# Side-chain changes in an antibody Fv against a SnoaL-like protein

The target was a SnoaL-like domain-containing protein from Bacillales, possibly a single domain of it: MSRSNQATPVLNPQDMNAAFAAAFNSGQIANLLALYEPDAVLMDHAGNEMRGTEAIRKALEQLLQIKGTMISTNVYCVLQGDLALLRAHFVIDTTAPDGSTTQLVGHTSEIVRKQLDGSWLYVIDHPFGADLLHHAG

The starting antibody Fv was: VH: QVQLVQSGAEVKKPGASVKVSCKAFGFISEGDLIHWVRQAPGQGLEWVGWITIYAGDPRYAQKFQGRVTMTRDTSISTAYMELSRLRSDDTAVYYCARNLFFFASGFDSWGQGTMVTVSS VL: DIQMTQSPSSVSASVGDRVTIACQASQYISDNLNWYQQRPGKAPQLLIYKADNLQSGVPSRFSGSGSGTDFTLTINSLQPEDFATYYCQQEIFFIGTFGGGTKLEIK

Predicted complex (target, then binder):
């Protein structure tokens, strides 16, 4: 296993979503994947689960097609033992191939777990977890 | 499942404006895109642009820059497309459609379409 | 801008036939291609997303293939309800560029 795929470990759970944004901004799929446990679950906003490294890789490769810069601001971090519940607000400032710009936003919920080496990884990542309940009609 | 319901047919004179509505029913995420696509009689589908209902941030196809404005009213979960300085070649059915921006899934819900006729 | 070219522009076929429709992107789009069916007087309906994923509720006689720039929609054992116009669409950078369409007519 190559060491070239390892990202800088995250040692405080409240920093996980900022680390995700930095990994997105690097454009490197390996940096994003390094933030997830092998059996982690990534949710889409239709409620589908992408479980495990290969499903998450495919989803994150689509995310990396967005040309832009992500900023993620953690709203709260609730620590309980080796687990933490996170909520963040992310903004992606995007530029289309025609040079036009716009912002894409989301309100997240995540569960992260402390590893034996003291680092933290995503166990559950829901990039739209806070706004799935907009019920129209 | 999301259902999209559009406003009724419009007849306009050249030079006027038209505003078409698209009301959503069901679950809508802040990241969901509402696209507008038009189809002139006997022609193919042409993308006009998109807006997010809850974030309200639009993007337009270059062909329509300066003539199209997309807005929304979050209190009634409704997106709007306004096209100004209408010409006869703007005669088309205008569709709204939902798309998930984060994970490409196609336009999985479509409105029924709104016929806009531009004639003198 | 990415251009999407469909061929043929129309095809005549009989119930029970197998039909193949091609779509070509002007530049590499990986697997970011969708297929839609539009019956006369109706809104388009999603058939296939990301080149080969069948949308829920779509009959298994529909299938998609391809990657990069060349994509194919296949309809096995045509049914009367399949006579419609079919569109491909690239979905990269949140821009929904459509192909010109392929009209499938009963022979």
């Amino acid at each position: 296993m190559s060491r070239s795929n390892q990202a800088t470990p995250v040692l405080n759970p409240q920093d996980m979503n900022a680390a995700f944004a930095a990994a997105f901004n690097s454009g490197q799929i390996a940096n994003l994947l390094a933030l997830y446990e092998p059996d982690a679950v990534l949710m889409d906003h239709a409620g589908n689960e992408m479980r495990g490294t290969e499903a998450i890789r495919k989803a994150l490769e689509q995310l990396l097609q967005i040309k832009g810069t992500m900023i993620s601001t953690n709203v709260y971090c609730v620590l309980q033992g080796d687990l933490a519940l996170l909520r963040a607000h992310f903004v992606i400032d995007t530029t289309a191939p025609d040079g036009s710009t716009t912002q894409l936003v989301g309100h997240t919920s995540e569960i992260v777990r402390k590893q034996l080496d003291g680092s933290w990884l995503y166990v559950i990542d829901h990039p739209f977890g806070a706004d799935l309940l907009h019920h129209a009609g | 499942q999301v259902q999209l319901v559009q406003s009724g047919a419009e007849v306009k004179k050249p030079g006027a404006s038209v505003k078409v509505s698209c009301k959503a029913f069901g679950f809508i995420s802040e990241g969901d895109l509402i696209h507008w696509v038009r189809q002139a009689p006997g022609q193919g589908l042409e993308w006009v642009g998109w807006i997010t209902i809850y974030a309200g941030d639009p993007r337009y196809a270059q062909k329509f820059q300066g003539r199209v404005t997309m807005t929304r009213d979050t209190s009634i979960s409704t997106a709007y497309m306004e096209l100004s300085r209408l010409r006869s070649d703007d005669t088309a059915v205008y569709y709204c459609a939902r798309n998930l921006f984060f994970f490409a899934s196609g336009f999985d819900s479509w409105g029924q379409g709104t016929m806009v006729t531009v004639s003198s | 801008d990415i251009q999407m070219t469909q061929s043929p522009s129309s095809v005549s076929a009989s119930v029970g036939d197998r039909v193949t429709i091609a779509c070509q992107a002007s530049q590499y789009i990986s697997d970011n291609l969708n297929w839609y069916q539009q019956r006369p007087g109706k809104a388009p309906q999603l058939l296939i997303y990301k080149a080969d994923n069948l949308q829920s509720g779509v009959p298994s006689r529909f299938s998609g293939s391809g990657s990069g720039t060349d994509f194919t929609l296949t309809i096995n054992s045509l049914q009367p309800e399949d006579f419609a116009t079919y569109y491909c669409q690239q979905e990269i950078f949140f821009i929904g560029t459509f192909g010109g369409g392929t009209k499938l007519e009963i022979k």

The site spanned target helices (Q62, L63, Q65), strands (F90, L104, V105) and loops (H45, F128, D131, H134), mixing hydrophobic and polar side chains. Antibody residues are marked heavy or light, and numbering is sequential along each chain. Every structure and binding outcome here was computed, and none was measured.

## Heavy S29F + Y54G

Heavy S29 lay against target H45 and hydrogen-bonded to target D131, while heavy Y54 rested on target H134. Introduced together, the changes gave a predicted affinity far below that of the start. No reliable pose emerged, so crowding at one position could not be told from the loss of a ring at the other.

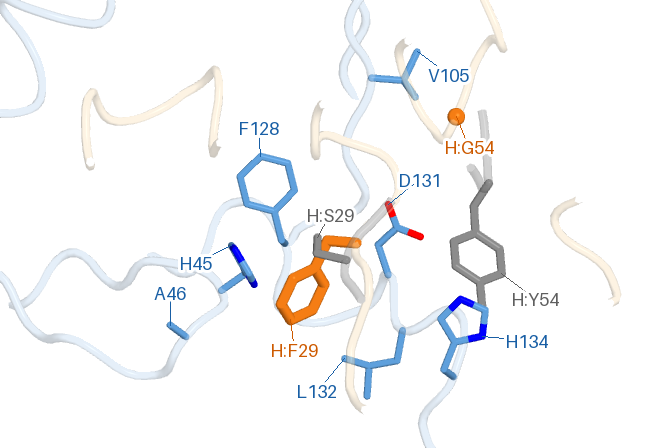
Heavy S29F + Y54G is shown near target H45, D131 and H134, with old side chains gray, new ones orange and target residues blue. Only one of the repeated predictions is pictured each time, with dashes for its possible hydrogen bonds; the discussion ignores those that don't recur across predictions.

## Light N32H

Light N32 only grazed target Q62 and Q65. The variant was predicted to be less able to bind than the start. Its placement was too uncertain for contacts to explain why.

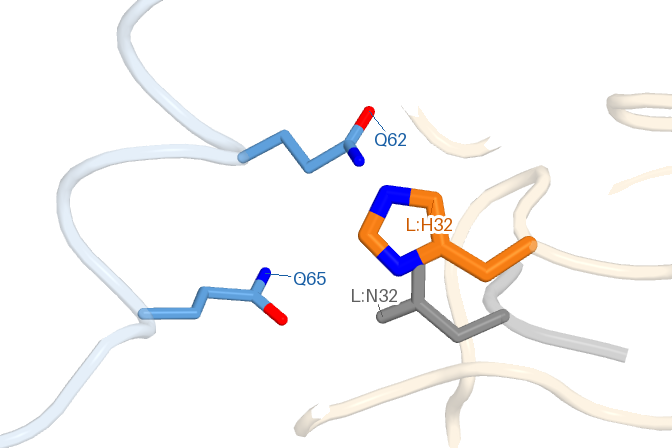
Light N32H is shown with target Q62 and Q65.

## Heavy F27D + F101W

Heavy F27 touched target H135, and heavy F101 sat among target I66, F90, L104 and F128. Taken as a pair, the changes appeared in the model to disfavor binding strongly, and the start remained the best design so far. The pose was unresolved, and either the new charge or the larger ring could have been responsible.

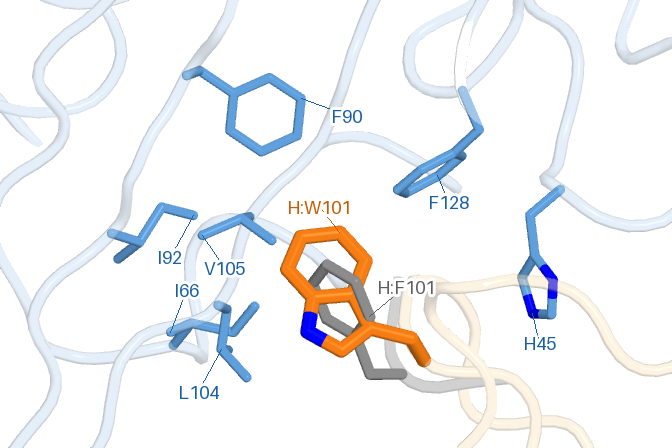
Heavy F101W is drawn with target I66, F90, L104 and F128.

## Heavy E30S + F102Y

Heavy E30 hydrogen-bonded to target H107 and, through its backbone, to target D131, whose negative charge lay near its own. Heavy F102 contacted target L63, P127 and F128. The predicted interface was far better than that of the start, and both changes were carried forward.

Heavy S30 kept the backbone bond, added another hydrogen bond to target D131, and both touched target V105 and bonded to its backbone. Heavy Y102 added target F90, and heavy F103 reached target F128, although heavy F25, F27 and I28 lost contacts with the target's C-terminal tail. Relief of charge repulsion and fuller aromatic packing probably helped, but neither change was tried alone.

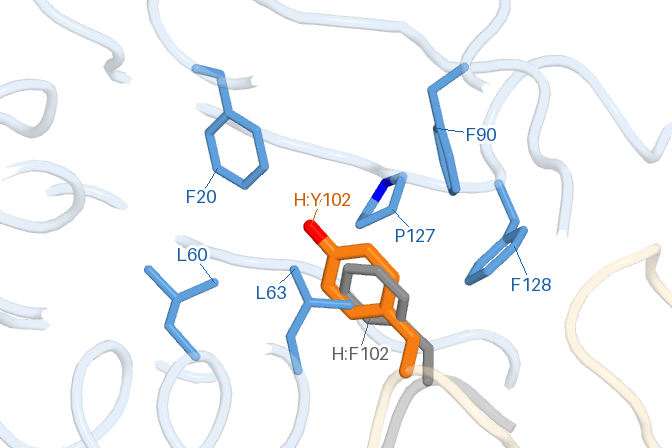
Heavy F102Y appears with target L63, F90, P127 and F128.

## Heavy L100F

Heavy L100, in CDR-H3, leaned on target H45. Phenylalanine gave an improved predicted affinity and was kept. The ring met the same histidine, perhaps with a broader, flatter face, and heavy F27 regained target H135.

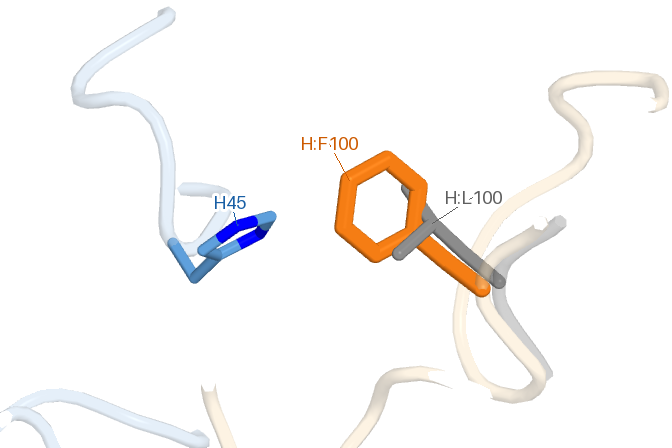
Heavy L100F is shown beside target H45.

## Heavy Y102L

Heavy Y102 nestled among target L63, F90, P127 and F128. The variant was expected to bind less well than the best design so far. Leucine lost target F90, and heavy S29 stopped packing against target D131, although the heavy A104 backbone gained a hydrogen bond to target Q62. This pocket seemed to prefer the reach of an aromatic ring.

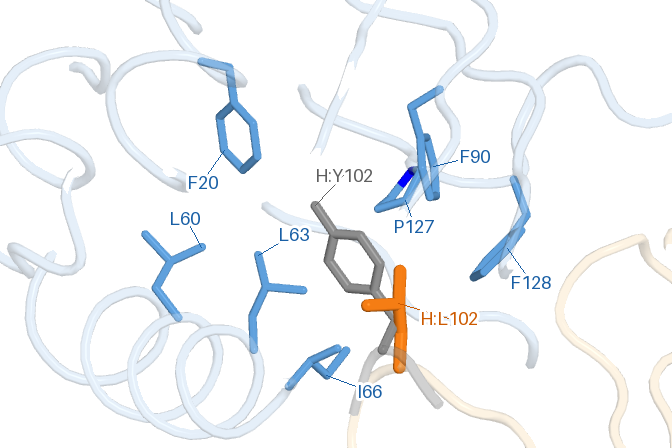
The close-up shows heavy Y102L with target L63, F90, P127 and F128.

## Heavy P58G

Heavy P58, in CDR-H2, made only glancing contact with target T102. Taken on its own, the change appeared binding-neutral in the model and was not kept. Glycine was just as marginal, suggesting that little depended on the proline ring.

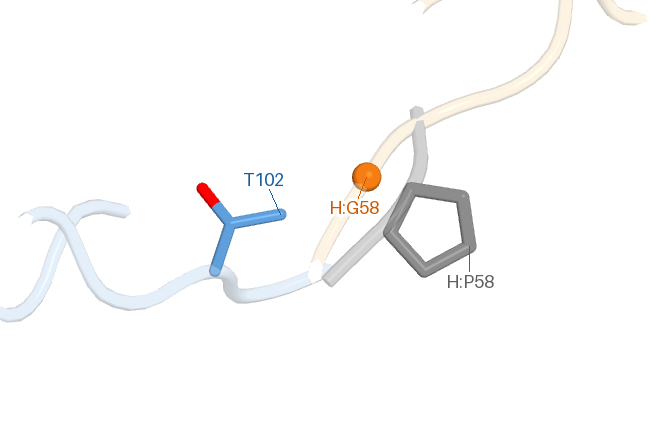
Heavy P58G is drawn with target T102.

## Heavy G31S + Y102F

Heavy G31 skimmed target V105, F128 and D131, while heavy Y102 occupied the pocket beside target F90. The computed interface was far worse than that of the best design so far. Serine pressed against target F128, phenylalanine kept the tyrosine's partners, and heavy F27 shifted from target H135 to L133. Crowding or the missing hydroxyl might have mattered, but the contacts did not settle it.

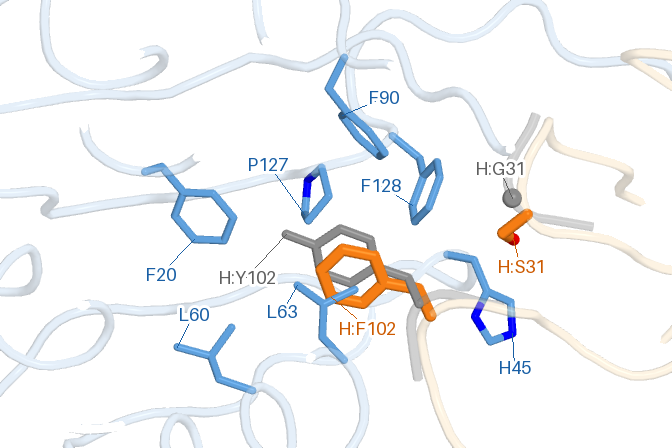
Heavy G31S + Y102F appears with target H45, L63, F90, P127 and F128.

## Heavy A104G

Heavy A104 rested against target Q62. Glycine lowered the predicted affinity. It scarcely reached the glutamine, so the lost methyl group, or a more flexible CDR-H3, probably accounted for the decline.

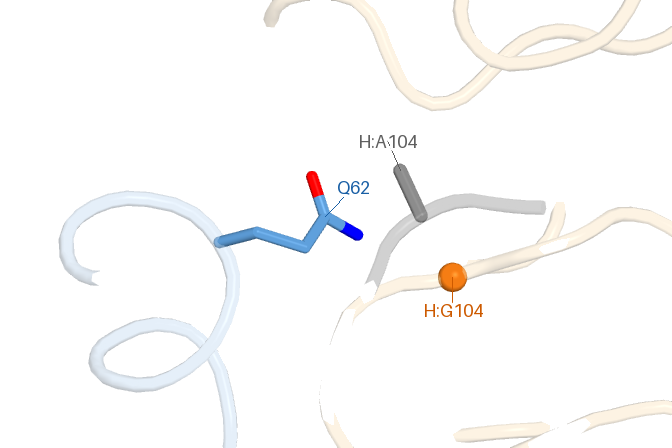
Heavy A104G is shown with target Q62.

## Heavy S105I

Heavy S105, in CDR-H3, had no consistent contact with the target. The variant was predicted to be better able to bind and became the best design so far. Isoleucine reached target H45, while heavy F27 let go of target H135. More nonpolar surface against H45 was the likely benefit.

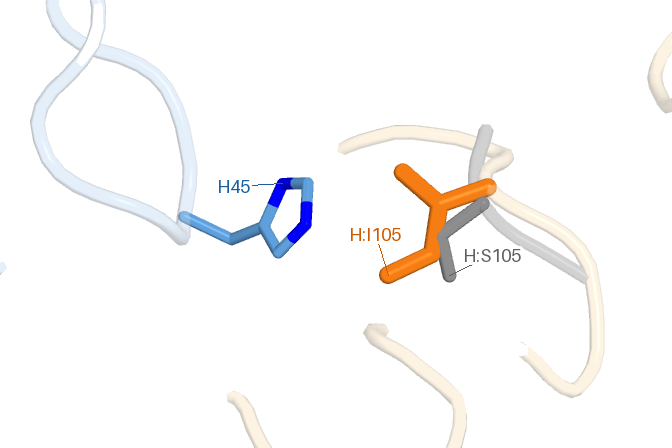
The close-up shows heavy S105I and target H45.

## Heavy S29Y + G31H

In CDR-H1, heavy S29 now touched target F128 and D131, and heavy G31 brushed target V105 and F128. Together, the changes appeared to disfavor predicted binding greatly. No dependable pose was found, possibly because this stretch had too little room for two rings.

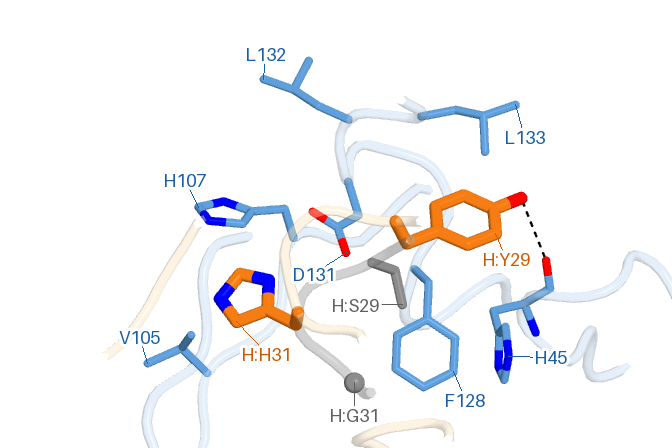
Heavy S29Y + G31H is drawn with target H45, V105, F128 and D131.

## Heavy G31W + R98H

Heavy G31 lay just within reach of target V105 and F128, as heavy R98 did of target H45. The modelled interface fell far below that of the best design so far, with no settled pose. Tryptophan may have been too bulky, though losing the arginine could also have disturbed CDR-H3.

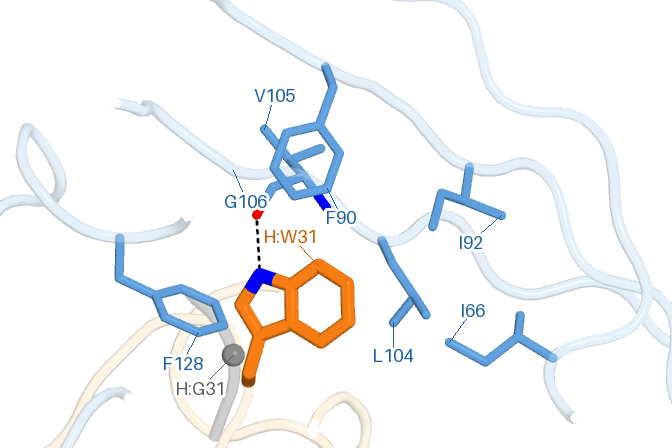
Heavy G31W appears with target F90, L104, V105 and F128.

## Heavy R59Y + light F93Y

Heavy R59 contacted target A96, and light F93 contacted target K67. With both tyrosines, predicted affinity was about conserved, and neither was kept. Both held their partners, with heavy Y59 adding target D98 and light Y93 adding target P97. Extra contacts with that loop apparently brought no net benefit.

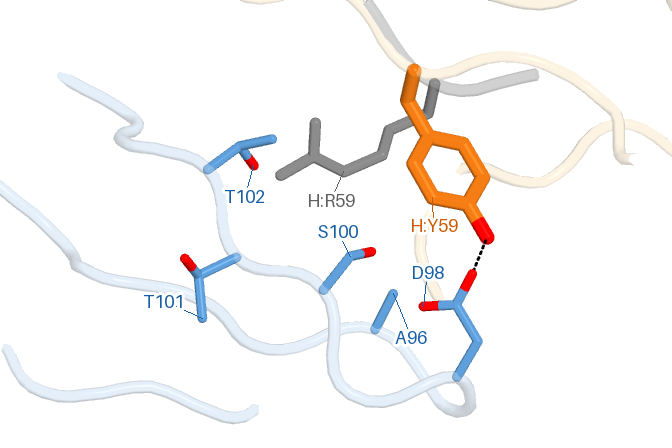
Heavy R59Y is shown with target A96, D98 and T102.

## Heavy Y54S

Heavy Y54, in CDR-H2, lay across target V105 and H134 and hydrogen-bonded to the latter's backbone. The variant was expected to be less able to bind. Serine retained only V105. Several contacts shifted elsewhere, but losing both interactions with target H134 was the simplest explanation.

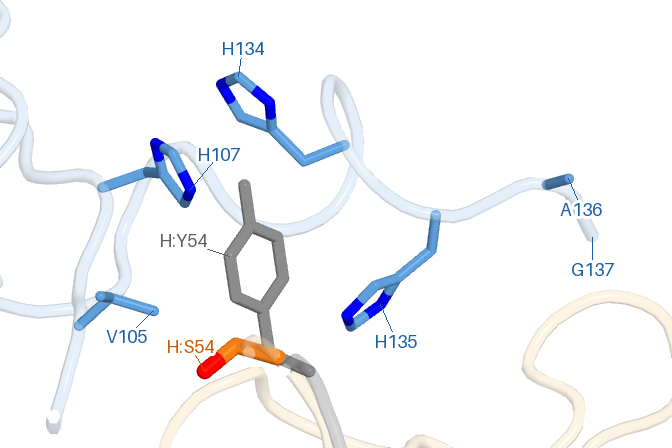
The close-up shows heavy Y54S with target V105, H107 and H134.

## Heavy S30A + Y102L

Heavy S30 hydrogen-bonded to target V105 and D131, while heavy Y102 met target L63, F90, P127 and F128. In combination, the changes were computed to disfavor binding strongly, and the pose was uncertain. Heavy Y102L alone had cost less in an earlier design, which suggested that the serine hydroxyl also mattered.

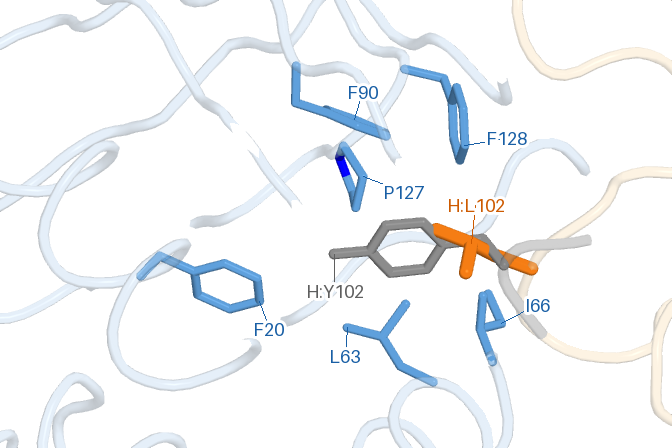
Heavy Y102L is drawn with target L63, I66, F90, P127 and F128.

## Heavy F100V

Heavy F100 by now bridged target H45 and F128. The predicted interface with valine was far worse than that of the best design so far. Valine kept H45 but lost F128. Together with the earlier advantage of phenylalanine over leucine, this suggested a need for a large, flat side chain.

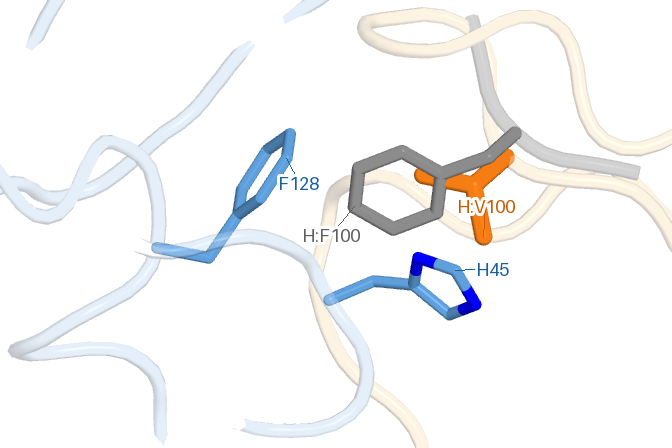
Heavy F100V appears with target H45 and F128.

## Heavy R98T + I105L

Heavy R98 grazed target H45, and heavy I105 sat against it. The pair gave a sharply reduced predicted affinity. Without a trustworthy pose, altered branching could not be separated from the loss of arginine at the base of CDR-H3.

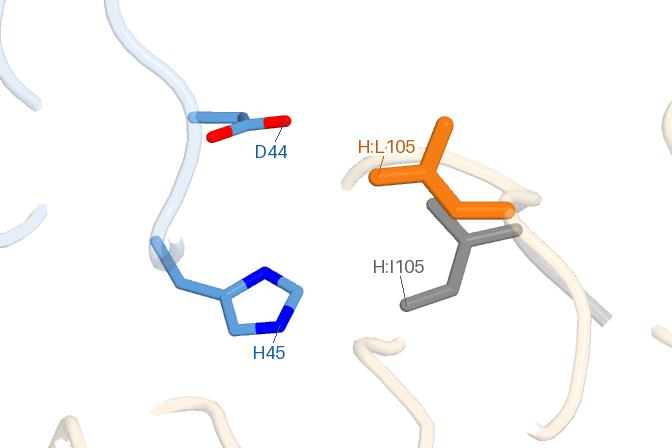
Heavy I105L is shown with target D44 and H45.

## The best design and what the target wants

The best design overall carried heavy E30S + L100F + F102Y + S105I. It was predicted to bind far better than the start, with a confidently modelled interface.

Its sequence was: VH: QVQLVQSGAEVKKPGASVKVSCKAFGFISSGDLIHWVRQAPGQGLEWVGWITIYAGDPRYAQKFQGRVTMTRDTSISTAYMELSRLRSDDTAVYYCARNFFYFAIGFDSWGQGTMVTVSS VL: DIQMTQSPSSVSASVGDRVTIACQASQYISDNLNWYQQRPGKAPQLLIYKADNLQSGVPSRFSGSGSGTDFTLTINSLQPEDFATYYCQQEIFFIGTFGGGTKLEIK

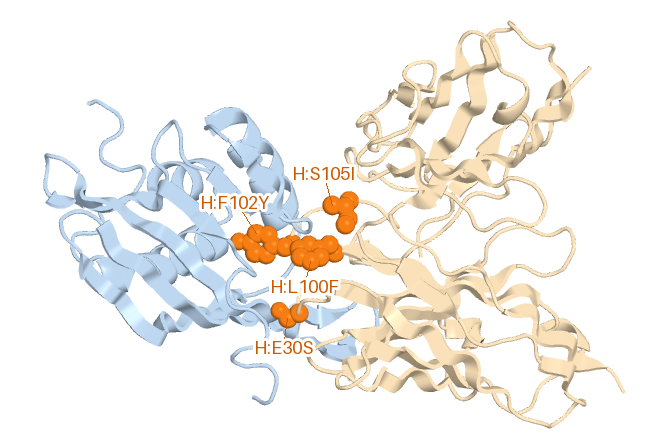
The whole final complex is shown with the target pale blue, the binder pale orange and side chains that differ from the start as orange spheres.

The predictions favored an aromatic CDR-H3 at the heart of the interface. Heavy F100 spanned target H45 and F128, heavy F101 and Y102 covered the hydrophobic surface around target F90 and F128, and heavy F103 met target L42, D44, M50 and A59. Beside them, the preferred residues were nonpolar: heavy A104 against target Q62 and heavy I105 against target H45. Light N32, F93, F94 and I95 added contacts with target Q65, K67, I66 and P97, respectively.

Near target V105 and D131, the predictions favored small, uncharged residues at heavy 29 to 31, including a hydrogen-bonding serine at 30, along with a tyrosine at heavy 54 to reach target H134. They argued against shrinking heavy 54, 100, 102 or 104. On the weaker evidence of paired changes, they also discouraged bulk at heavy 29 or 31, a negative charge beside target D131, and replacement of heavy R98.